Side-chain edits to a minibinder against a Chlamydiia PTS system IIA protein

Target, the PTS system IIA protein from Chlamydiia: MKMPLSHYMDPRLVVFLNADSRDETLQRLVHVIYQADKLKNEELFYKAIIEREKIVSTGIGMGAAIPHAKLPSYDQFFIAVGILQKPVEWNALDGAPVRLIFMIGGPDDKQTEYLQLLSNLTHAIKDEERRKNFSL

Starting binder, 90 residues: SDDDYNLNGKYEFDEEEAIKFIFSTFKKIDDFDFEKYGGSLEEIKEPFFEFAKDYIRSQVPENEENKDLIKFVIAVFRIFITILFKQLNQ

In silico complex, binder last:
């Protein structure tokens, strides 16, 4: 039923990084993913990541960011964990620099499957509350 | 705020060992039984973090040599879990 996290993880995708900017951090992490054979086109994925970042910063606070992009021609998710050796400015929601990056890629219909697995419990809780107020 | 959260701390550890630890901990948290908890997100978050923390502390001796590694990996997972539950609460 549930997909284990290890299905989307690879030890080559947990790395320490040294970079001076957000865009350099993203480029280096994308390169790591490419070198692990998770990408068909490194430059295309990097561009997608940067374009998504421009819409809404993925720096969600507490020193972390979750850059992500759809890859319609791909059939598997991956999650990469980047750990910056010193924090980098990311225009995060709380104004703090980022040290911890969770980069997610894969098909657009399954892009956040790990997070959706964990959210299934949350959804069931919210449905119980809404069920009392919901006229069906 | 939690006592174990501090990415800005000065830590001395072997990075390859930290990578192994982080990866193995991500695999281990798949074993956490979310369906056992029927309460609010806040009621689930702390048992989930404690599950990860207990695993991390069980994998190496808690001594002067390993204390920085243990603290750092715990901090990584505190942040991951906090962010995950913040996203789910949105």
């Amino acid at each position: 039923m549930k997909m284990p996290l290890s299905h989307y993880m690879d030890p080559r995708l947990v790395v320490f990084l040294n970079a001076d900017s957000r865009d350099e951090t993203l480029q280096r992490l994308v390169h790591v993913i490419y070198q692990a054979d998770k990408l068909k086109n490194e430059e295309l994925f990097y561009k997608a990541i940067i374009e998504r970042e421009k819409i809404v910063s993925t720096g969600i606070g507490m020193g972390a960011a979750i850059p992500h992009a759809k890859l319609p021609s791909y059939d598997q998710f991956f999650i990469a964990v980047g750990i910056l050796q010193k924090p980098v400015e990311w225009n995060a929601l709380d104004g703090a620099p980022v040290r911890l990056i969770f980069m997610i890629g894969g098909p657009d219909d399954k892009q956040t499957e790990y997070l959706q697995l964990l959210s299934n419990l949350t959804h069931a809780i919210k449905d119980e509350e809404r069920r009392k107020n919901f006229s069906l | 705020s939690d006592d174990d959260y501090n990415l800005n701390g000065k830590y001395e550890f072997d990075e390859e060992e930290a990578i192994k630890f982080i990866f193995s901990t991500f695999k281990k948290i798949d074993d956490f039984d979310f369906e056992k908890y029927g309460g609010s997100l806040e009621e689930i978050k702390e048992p989930f973090f404690e599950f990860a923390k207990d695993y991390i502390r069980s994998q190496v001796p808690e001594n002067e040599e390993n204390k920085d590694l243990i603290k750092f990996v715990i901090a990584v997972f505190r942040i991951f879990i906090t962010i995950l539950f913040k996203q789910l609460n949105q």

The site is largely hydrophobic. The binder's first helix lies across target Leu5, Met9, Val14 and Phe16, with hydrogen bonds near either end. Its third helix covers target Ile60, Met62, Ile83, Leu100 and Phe102 and reaches Leu118 and Thr122, while its N-terminal loop runs past target Arg99. Every structure and outcome here is a computed prediction, and none comes from an experiment. Each candidate is made from, and compared with, the working design, meaning the best sequence so far.

1. Leu7→Gln. Binder Leu7 sits in the N-terminal loop, where its backbone hydrogen-bonds to target Arg99. Predicted binding is reduced, and the edit is dropped. The candidate has no reliable placement on the target. Glutamine has the same backbone groups to offer, so the loss probably reflects a preference for a nonpolar side chain here.

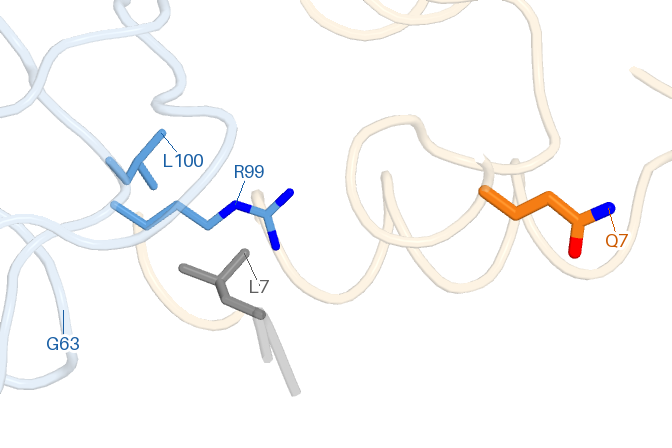
Leu7→Gln laid onto the earlier design's pose, with the old side chain in gray, the new one in orange, and target Gly63, Arg99 and Leu100 in blue. Only one of the repeated predictions is pictured each time, with dashes for its possible hydrogen bonds; the discussion ignores those that don't recur across predictions.

2. Ile29→Glu. In the binder's first helix, Ile29 rests against target Leu5. This candidate is a far poorer predicted binder, so isoleucine stays. Its position on the target is uncertain, but a likely cost is bringing a carboxylate, which prefers to stay hydrated, up against a hydrocarbon side chain.

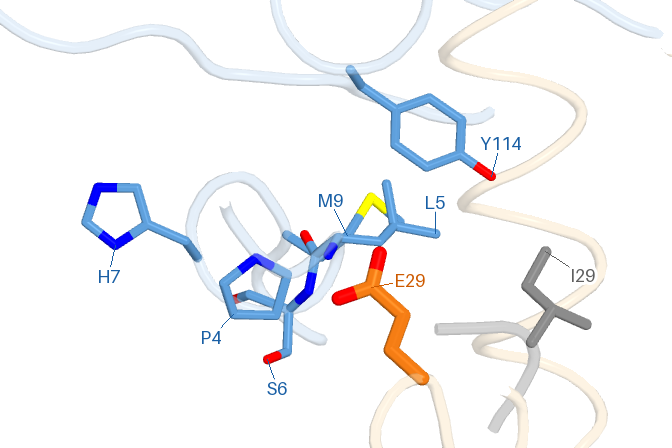
Ile29→Glu overlaid on the earlier design's pose, with target Pro4, Leu5, Ser6, His7, Met9 and Tyr114.

3. Phe13→Leu. Binder Phe13, in the loop before the first helix, contacts target Phe16. Predicted binding is essentially unchanged, and the working design keeps phenylalanine. Leucine still meets Phe16, and hydrogen bonds appear from binder Asn8 to the backbone of target Pro97 and from the backbone of binder Gly9 to target Arg99. An aromatic ring seems dispensable as long as a hydrophobic contact remains.

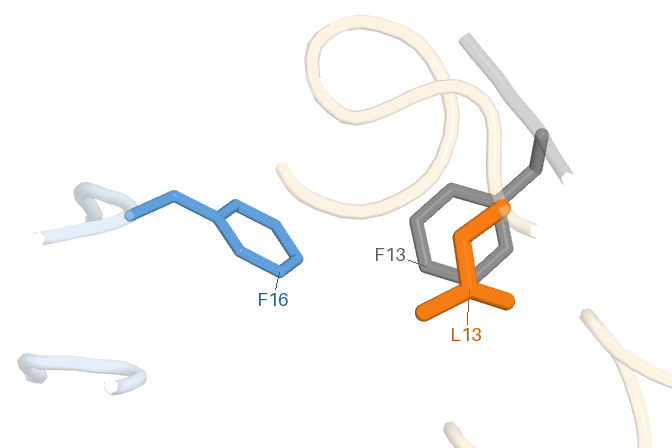
Phe13→Leu beside target Phe16.

4. Asp30→Phe. Late in the first helix, binder Asp30 touches target Pro4 and Leu5 and hydrogen-bonds to the backbone of Leu5 and Ser6. The candidate performs about as well as the working design in silico and is not adopted. Phenylalanine gives up those hydrogen bonds and lies against target Leu5 and Leu121. The added hydrophobic contact may roughly repay the lost polar ones.

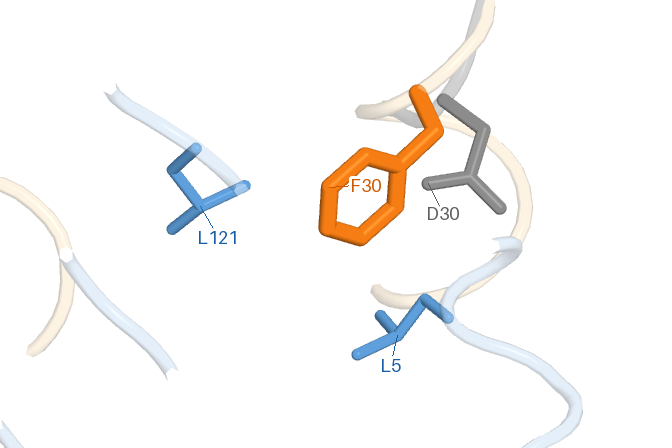
Asp30→Phe with target Leu5 and Leu121, the old binder laid onto the new pose.

5. Glu35→Asp. Binder Glu35 lies in the loop after the first helix and has no lasting contact with the target. The two designs are about level by the score, so glutamate remains. Aspartate only grazes target Ala124. Shortening a peripheral side chain while keeping its charge presumably changes little that the interface depends on.

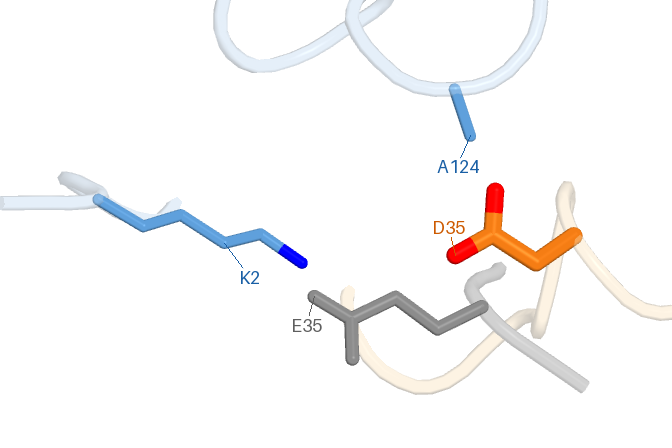
Glu35→Asp with target Lys2 and Ala124.

6. Glu15→Phe. Early in the first helix, binder Glu15 leans on target Phe16 and hydrogen-bonds to target Gln85. Predicted binding is sharply reduced, and the edit is discarded. No dependable model of the complex emerges. A phenyl ring cannot replace the hydrogen bond to Gln85, and its bulk may also fit badly beside Phe16.

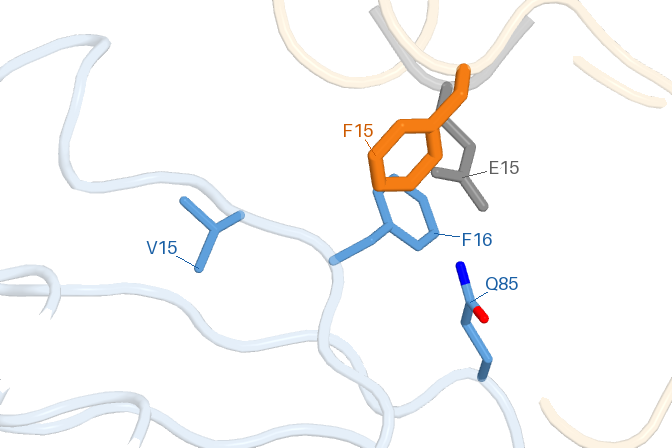
Glu15→Phe superimposed on the earlier design's pose, with target Val15, Phe16 and Gln85.

7. Phe13→Trp. This edit returns to the binder loop residue that touches target Phe16. The candidate underperforms by a wide margin in silico, and Phe13 is retained. The new contacts cannot be assigned with confidence. Since leucine is tolerated here, the larger indole ring plausibly exceeds the space available.

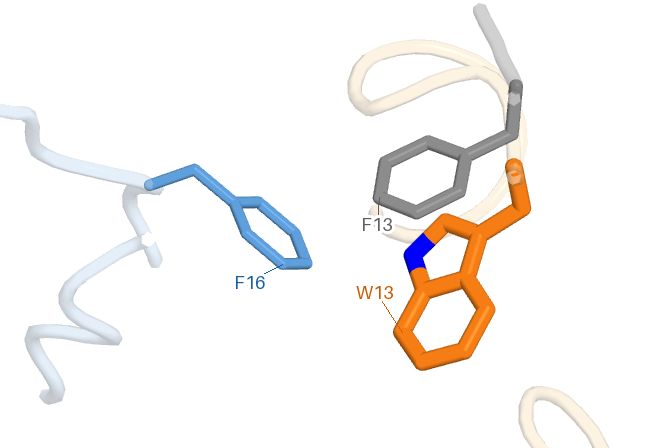
Phe13→Trp shown with target Phe16.

8. Phe72→Trp. From the third helix, binder Phe72 contacts both Phe16 and Ile83 on the target's strands. The edit is predicted to destabilize the complex and is not kept. How this candidate sits on the target is unresolved. Tryptophan is wider and carries a polar NH, either of which could disturb a close nonpolar fit.

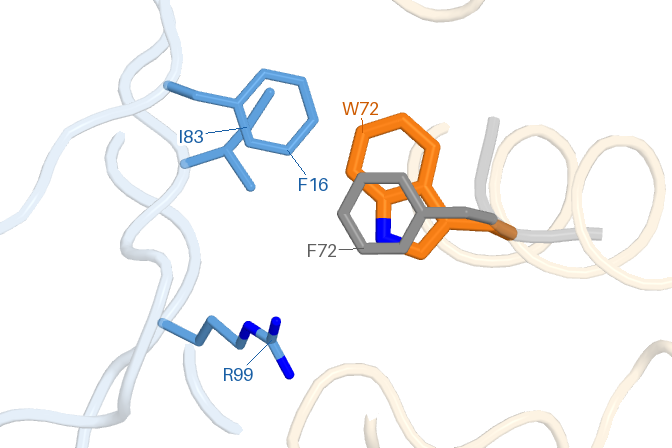
Phe72→Trp with target Phe16, Ile83 and Arg99.

9. Phe26→Tyr. Binder Phe26 projects from the first helix onto target Met9 and Val81. The candidate is far inferior by the score, leaving the starting sequence as the working design. It settles into no trustworthy binding geometry. The only addition is a hydroxyl, which suggests that this nonpolar spot lacks the room or the hydrogen-bonding partner to accept one.

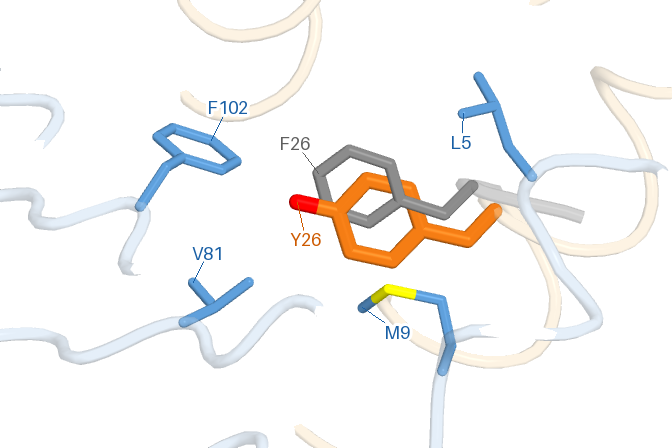
Phe26→Tyr with target Leu5, Met9, Val81 and Phe102.

10. Ile79→Val. In the third helix, binder Ile79 sits against target Leu100. Predicted binding is improved, and this candidate becomes the working design. Valine keeps the Leu100 contact, while binder Ile44 in the second helix now reaches target Ile125. Removing one carbon from a branched, nonpolar side chain may let the helices settle more comfortably on the target.

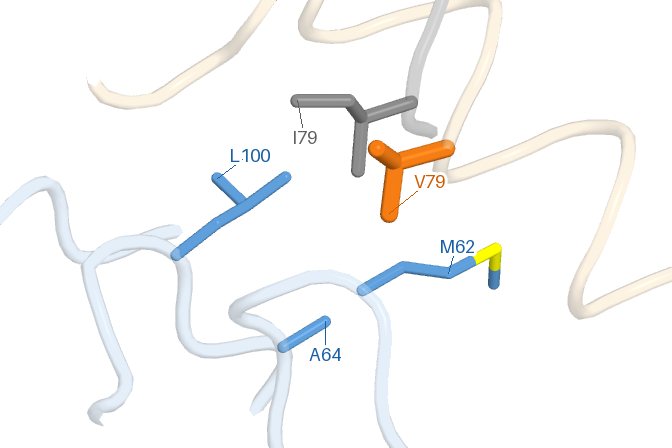
Ile79→Val with target Met62, Ala64 and Leu100.

11. Phe26→Ile. In the current working design, binder Phe26 touches target Leu5 and Met9. The result is a much poorer predicted binder, and phenylalanine stays. Isoleucine holds on to Met9 but loses Leu5. Taken with the tyrosine candidate, this suggests that the position needs both the reach of a phenyl ring and its wholly nonpolar edge.

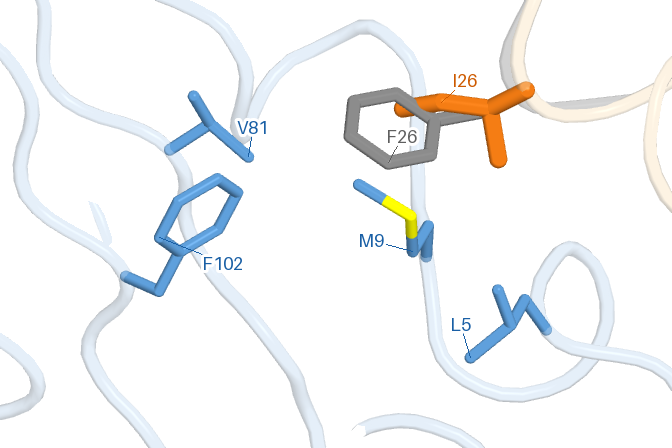
Phe26→Ile with target Leu5, Met9, Val81 and Phe102.

12. Leu7→Ile. Binder Leu7 now lies against target Gly63 and Leu100, in addition to its backbone hydrogen bond with target Arg99. The candidate outperforms the working design in silico, so Ile7 is carried forward with Val79. Isoleucine preserves these contacts, and binder Asn8 gains a hydrogen bond to the backbone of target Pro97. Unlike glutamine, it keeps the position hydrophobic, and its branching near the backbone may steady an extended loop. The Asn8 bond is unlikely to be the whole explanation, since it also appears with Phe13→Leu to no net benefit.

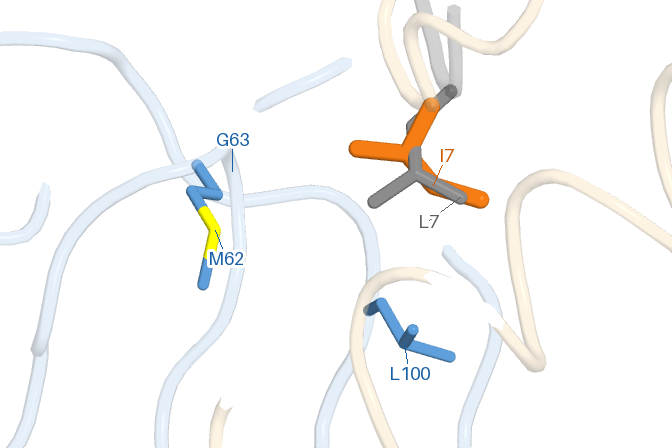
Leu7→Ile with target Met62, Gly63 and Leu100.

13. Ile22→Val. Midway along the first helix, binder Ile22 meets target Val14. Predicted binding is reduced, and the edit is set aside. Valine still touches Val14, and contacts form between binder Glu15 and target Gln85 and between binder Ile19 and target Val15. These changes do not explain the loss, though the shorter side chain may fill its space less completely.

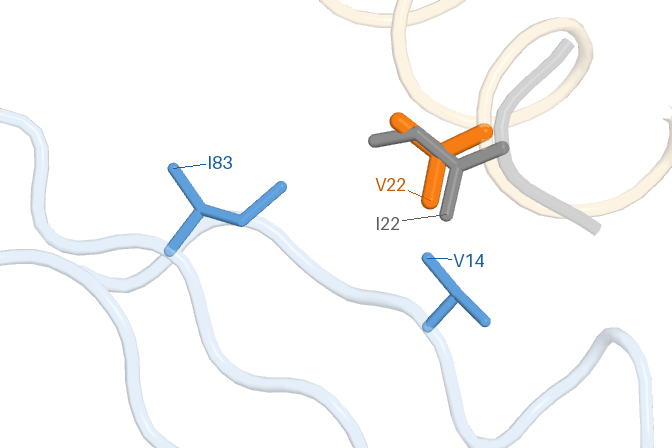
Ile22→Val with target Val14 and Ile83.

14. Ile19→Leu. One helical turn earlier, binder Ile19 spans target Val14 and Phe16. The edit is predicted to leave the stability of the complex about the same and is not taken up. Leucine keeps both partners and adds target Val15, while binder Val79 picks up target Met62. Touching more residues evidently need not improve predicted binding.

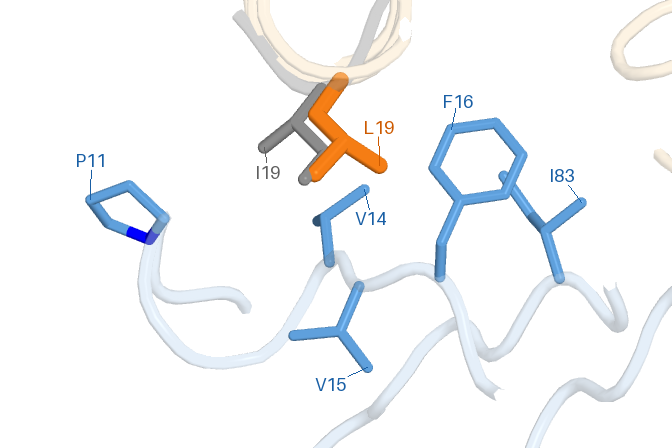
Ile19→Leu with target Pro11, Val14, Val15, Phe16 and Ile83.

15. Phe72→Met. At this stage, binder Phe72 in the third helix rests on target Ile83. The candidate is inferior by the score, so Phe72 remains. Methionine also reaches Ile83, and binder Glu35 comes against target Ala124. With both flexible methionine and larger tryptophan faring worse, the size and rigidity of phenylalanine appear to suit this spot.

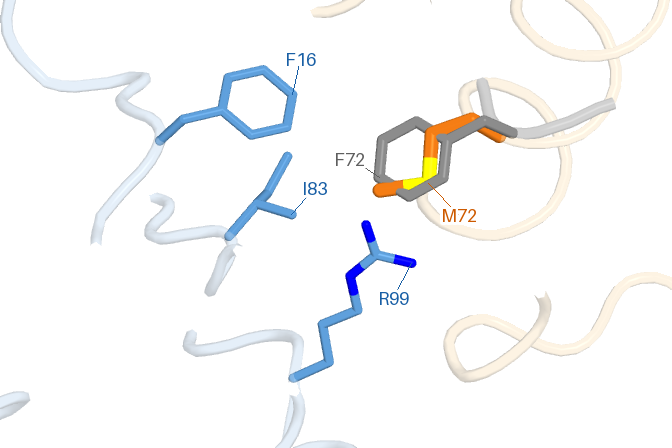
Phe72→Met with target Phe16, Ile83 and Arg99.

16. Phe13→Ala. The ring of binder Phe13 still extends from its loop to target Phe16. This candidate underperforms in silico and is not carried forward. Alanine makes no persistent contact with the target. Elsewhere, binder Glu35 forms a salt bridge with target Arg131 and binder Val79 touches target Met62, but these apparently do not compensate. Position 13 seems to need enough bulk to reach Phe16, as leucine and phenylalanine have, but less than tryptophan brings.

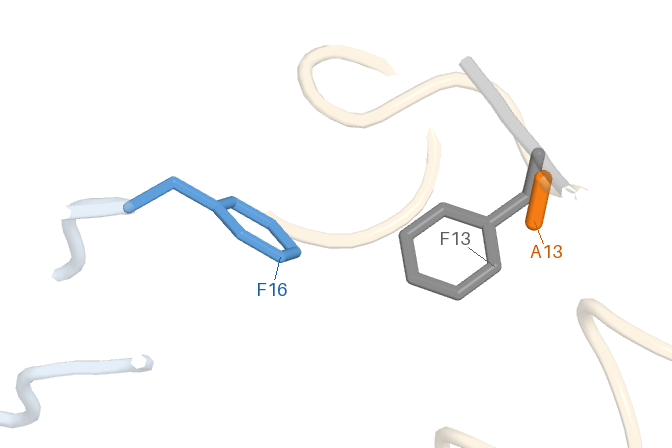
Phe13→Ala shown with target Phe16.

17. Ile19→Ala. In the first helix of the working design, Ile19 contacts target Val14 and Phe16. The candidate is a better predicted binder, and Ala19 is kept. Alanine still touches both residues, while binder Glu15 gains contact with target Gln85 and binder Val79 with target Met62. Each of those gains also occurs in a poorer candidate, so neither alone accounts for the outcome. Given that leucine makes no difference, alanine's small size may be what helps, easing the helix into place, perhaps aided by its strong helical preference.

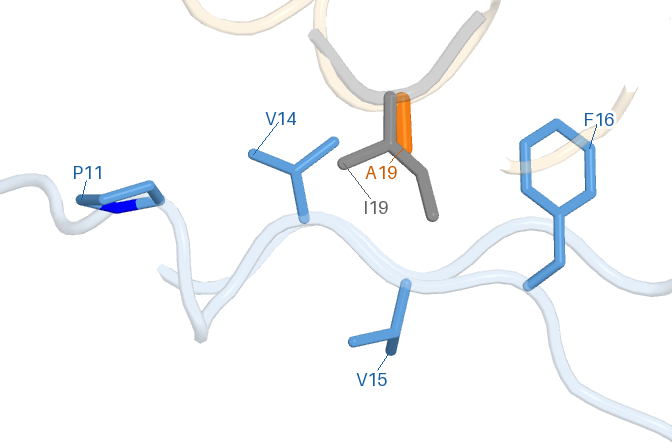
Ile19→Ala with target Pro11, Val14, Val15 and Phe16.

The best design overall is candidate 17, which carries Leu7→Ile/Ile19→Ala/Ile79→Val. Its predicted binding is greatly improved over the start, and its interface is modelled with confidence.

Final binder: SDDDYNINGKYEFDEEEAAKFIFSTFKKIDDFDFEKYGGSLEEIKEPFFEFAKDYIRSQVPENEENKDLIKFVIAVFRVFITILFKQLNQ

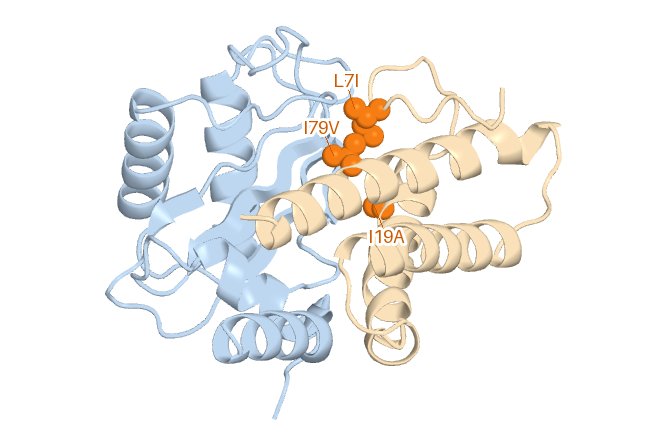
The whole final complex, with the target in pale blue, the binder in pale orange, and the side chains from Leu7→Ile/Ile19→Ala/Ile79→Val as orange spheres.

Against this target, the predictions favor a broad hydrophobic face with closely sized side chains and hydrogen bonds at its margins. Phenylalanine is the preferred residue of those tried at binder position 26, against target Leu5 and Met9, and at position 72, against target Phe16 and Ile83. Position 13 can cover target Phe16 with either phenylalanine or leucine. Smaller residues are favored at position 19, where alanine faces target Val14 and Phe16, and at position 79, where valine faces target Met62 and Leu100. Trimming is not a general rule, since position 22 does better with isoleucine than with valine. Binder Phe23, Phe34, Phe80, Ile83 and Leu84 extend the nonpolar face in the model, though no edit tests them.

At the margins, the predictions favor isoleucine at binder position 7, in a loop that hydrogen-bonds to target Pro97 and Arg99, and glutamate at position 15, paired with target Gln85. Position 30 accepts either a hydrogen-bonding aspartate or a nonpolar phenylalanine, and position 35 accepts either acidic residue. The predictions argue against adding polarity or charge at positions 7, 26 and 29, against tryptophan at 13 and 72, and against phenylalanine at 15. They also disfavor giving up a well-placed ring for alanine at 13, isoleucine at 26 or methionine at 72.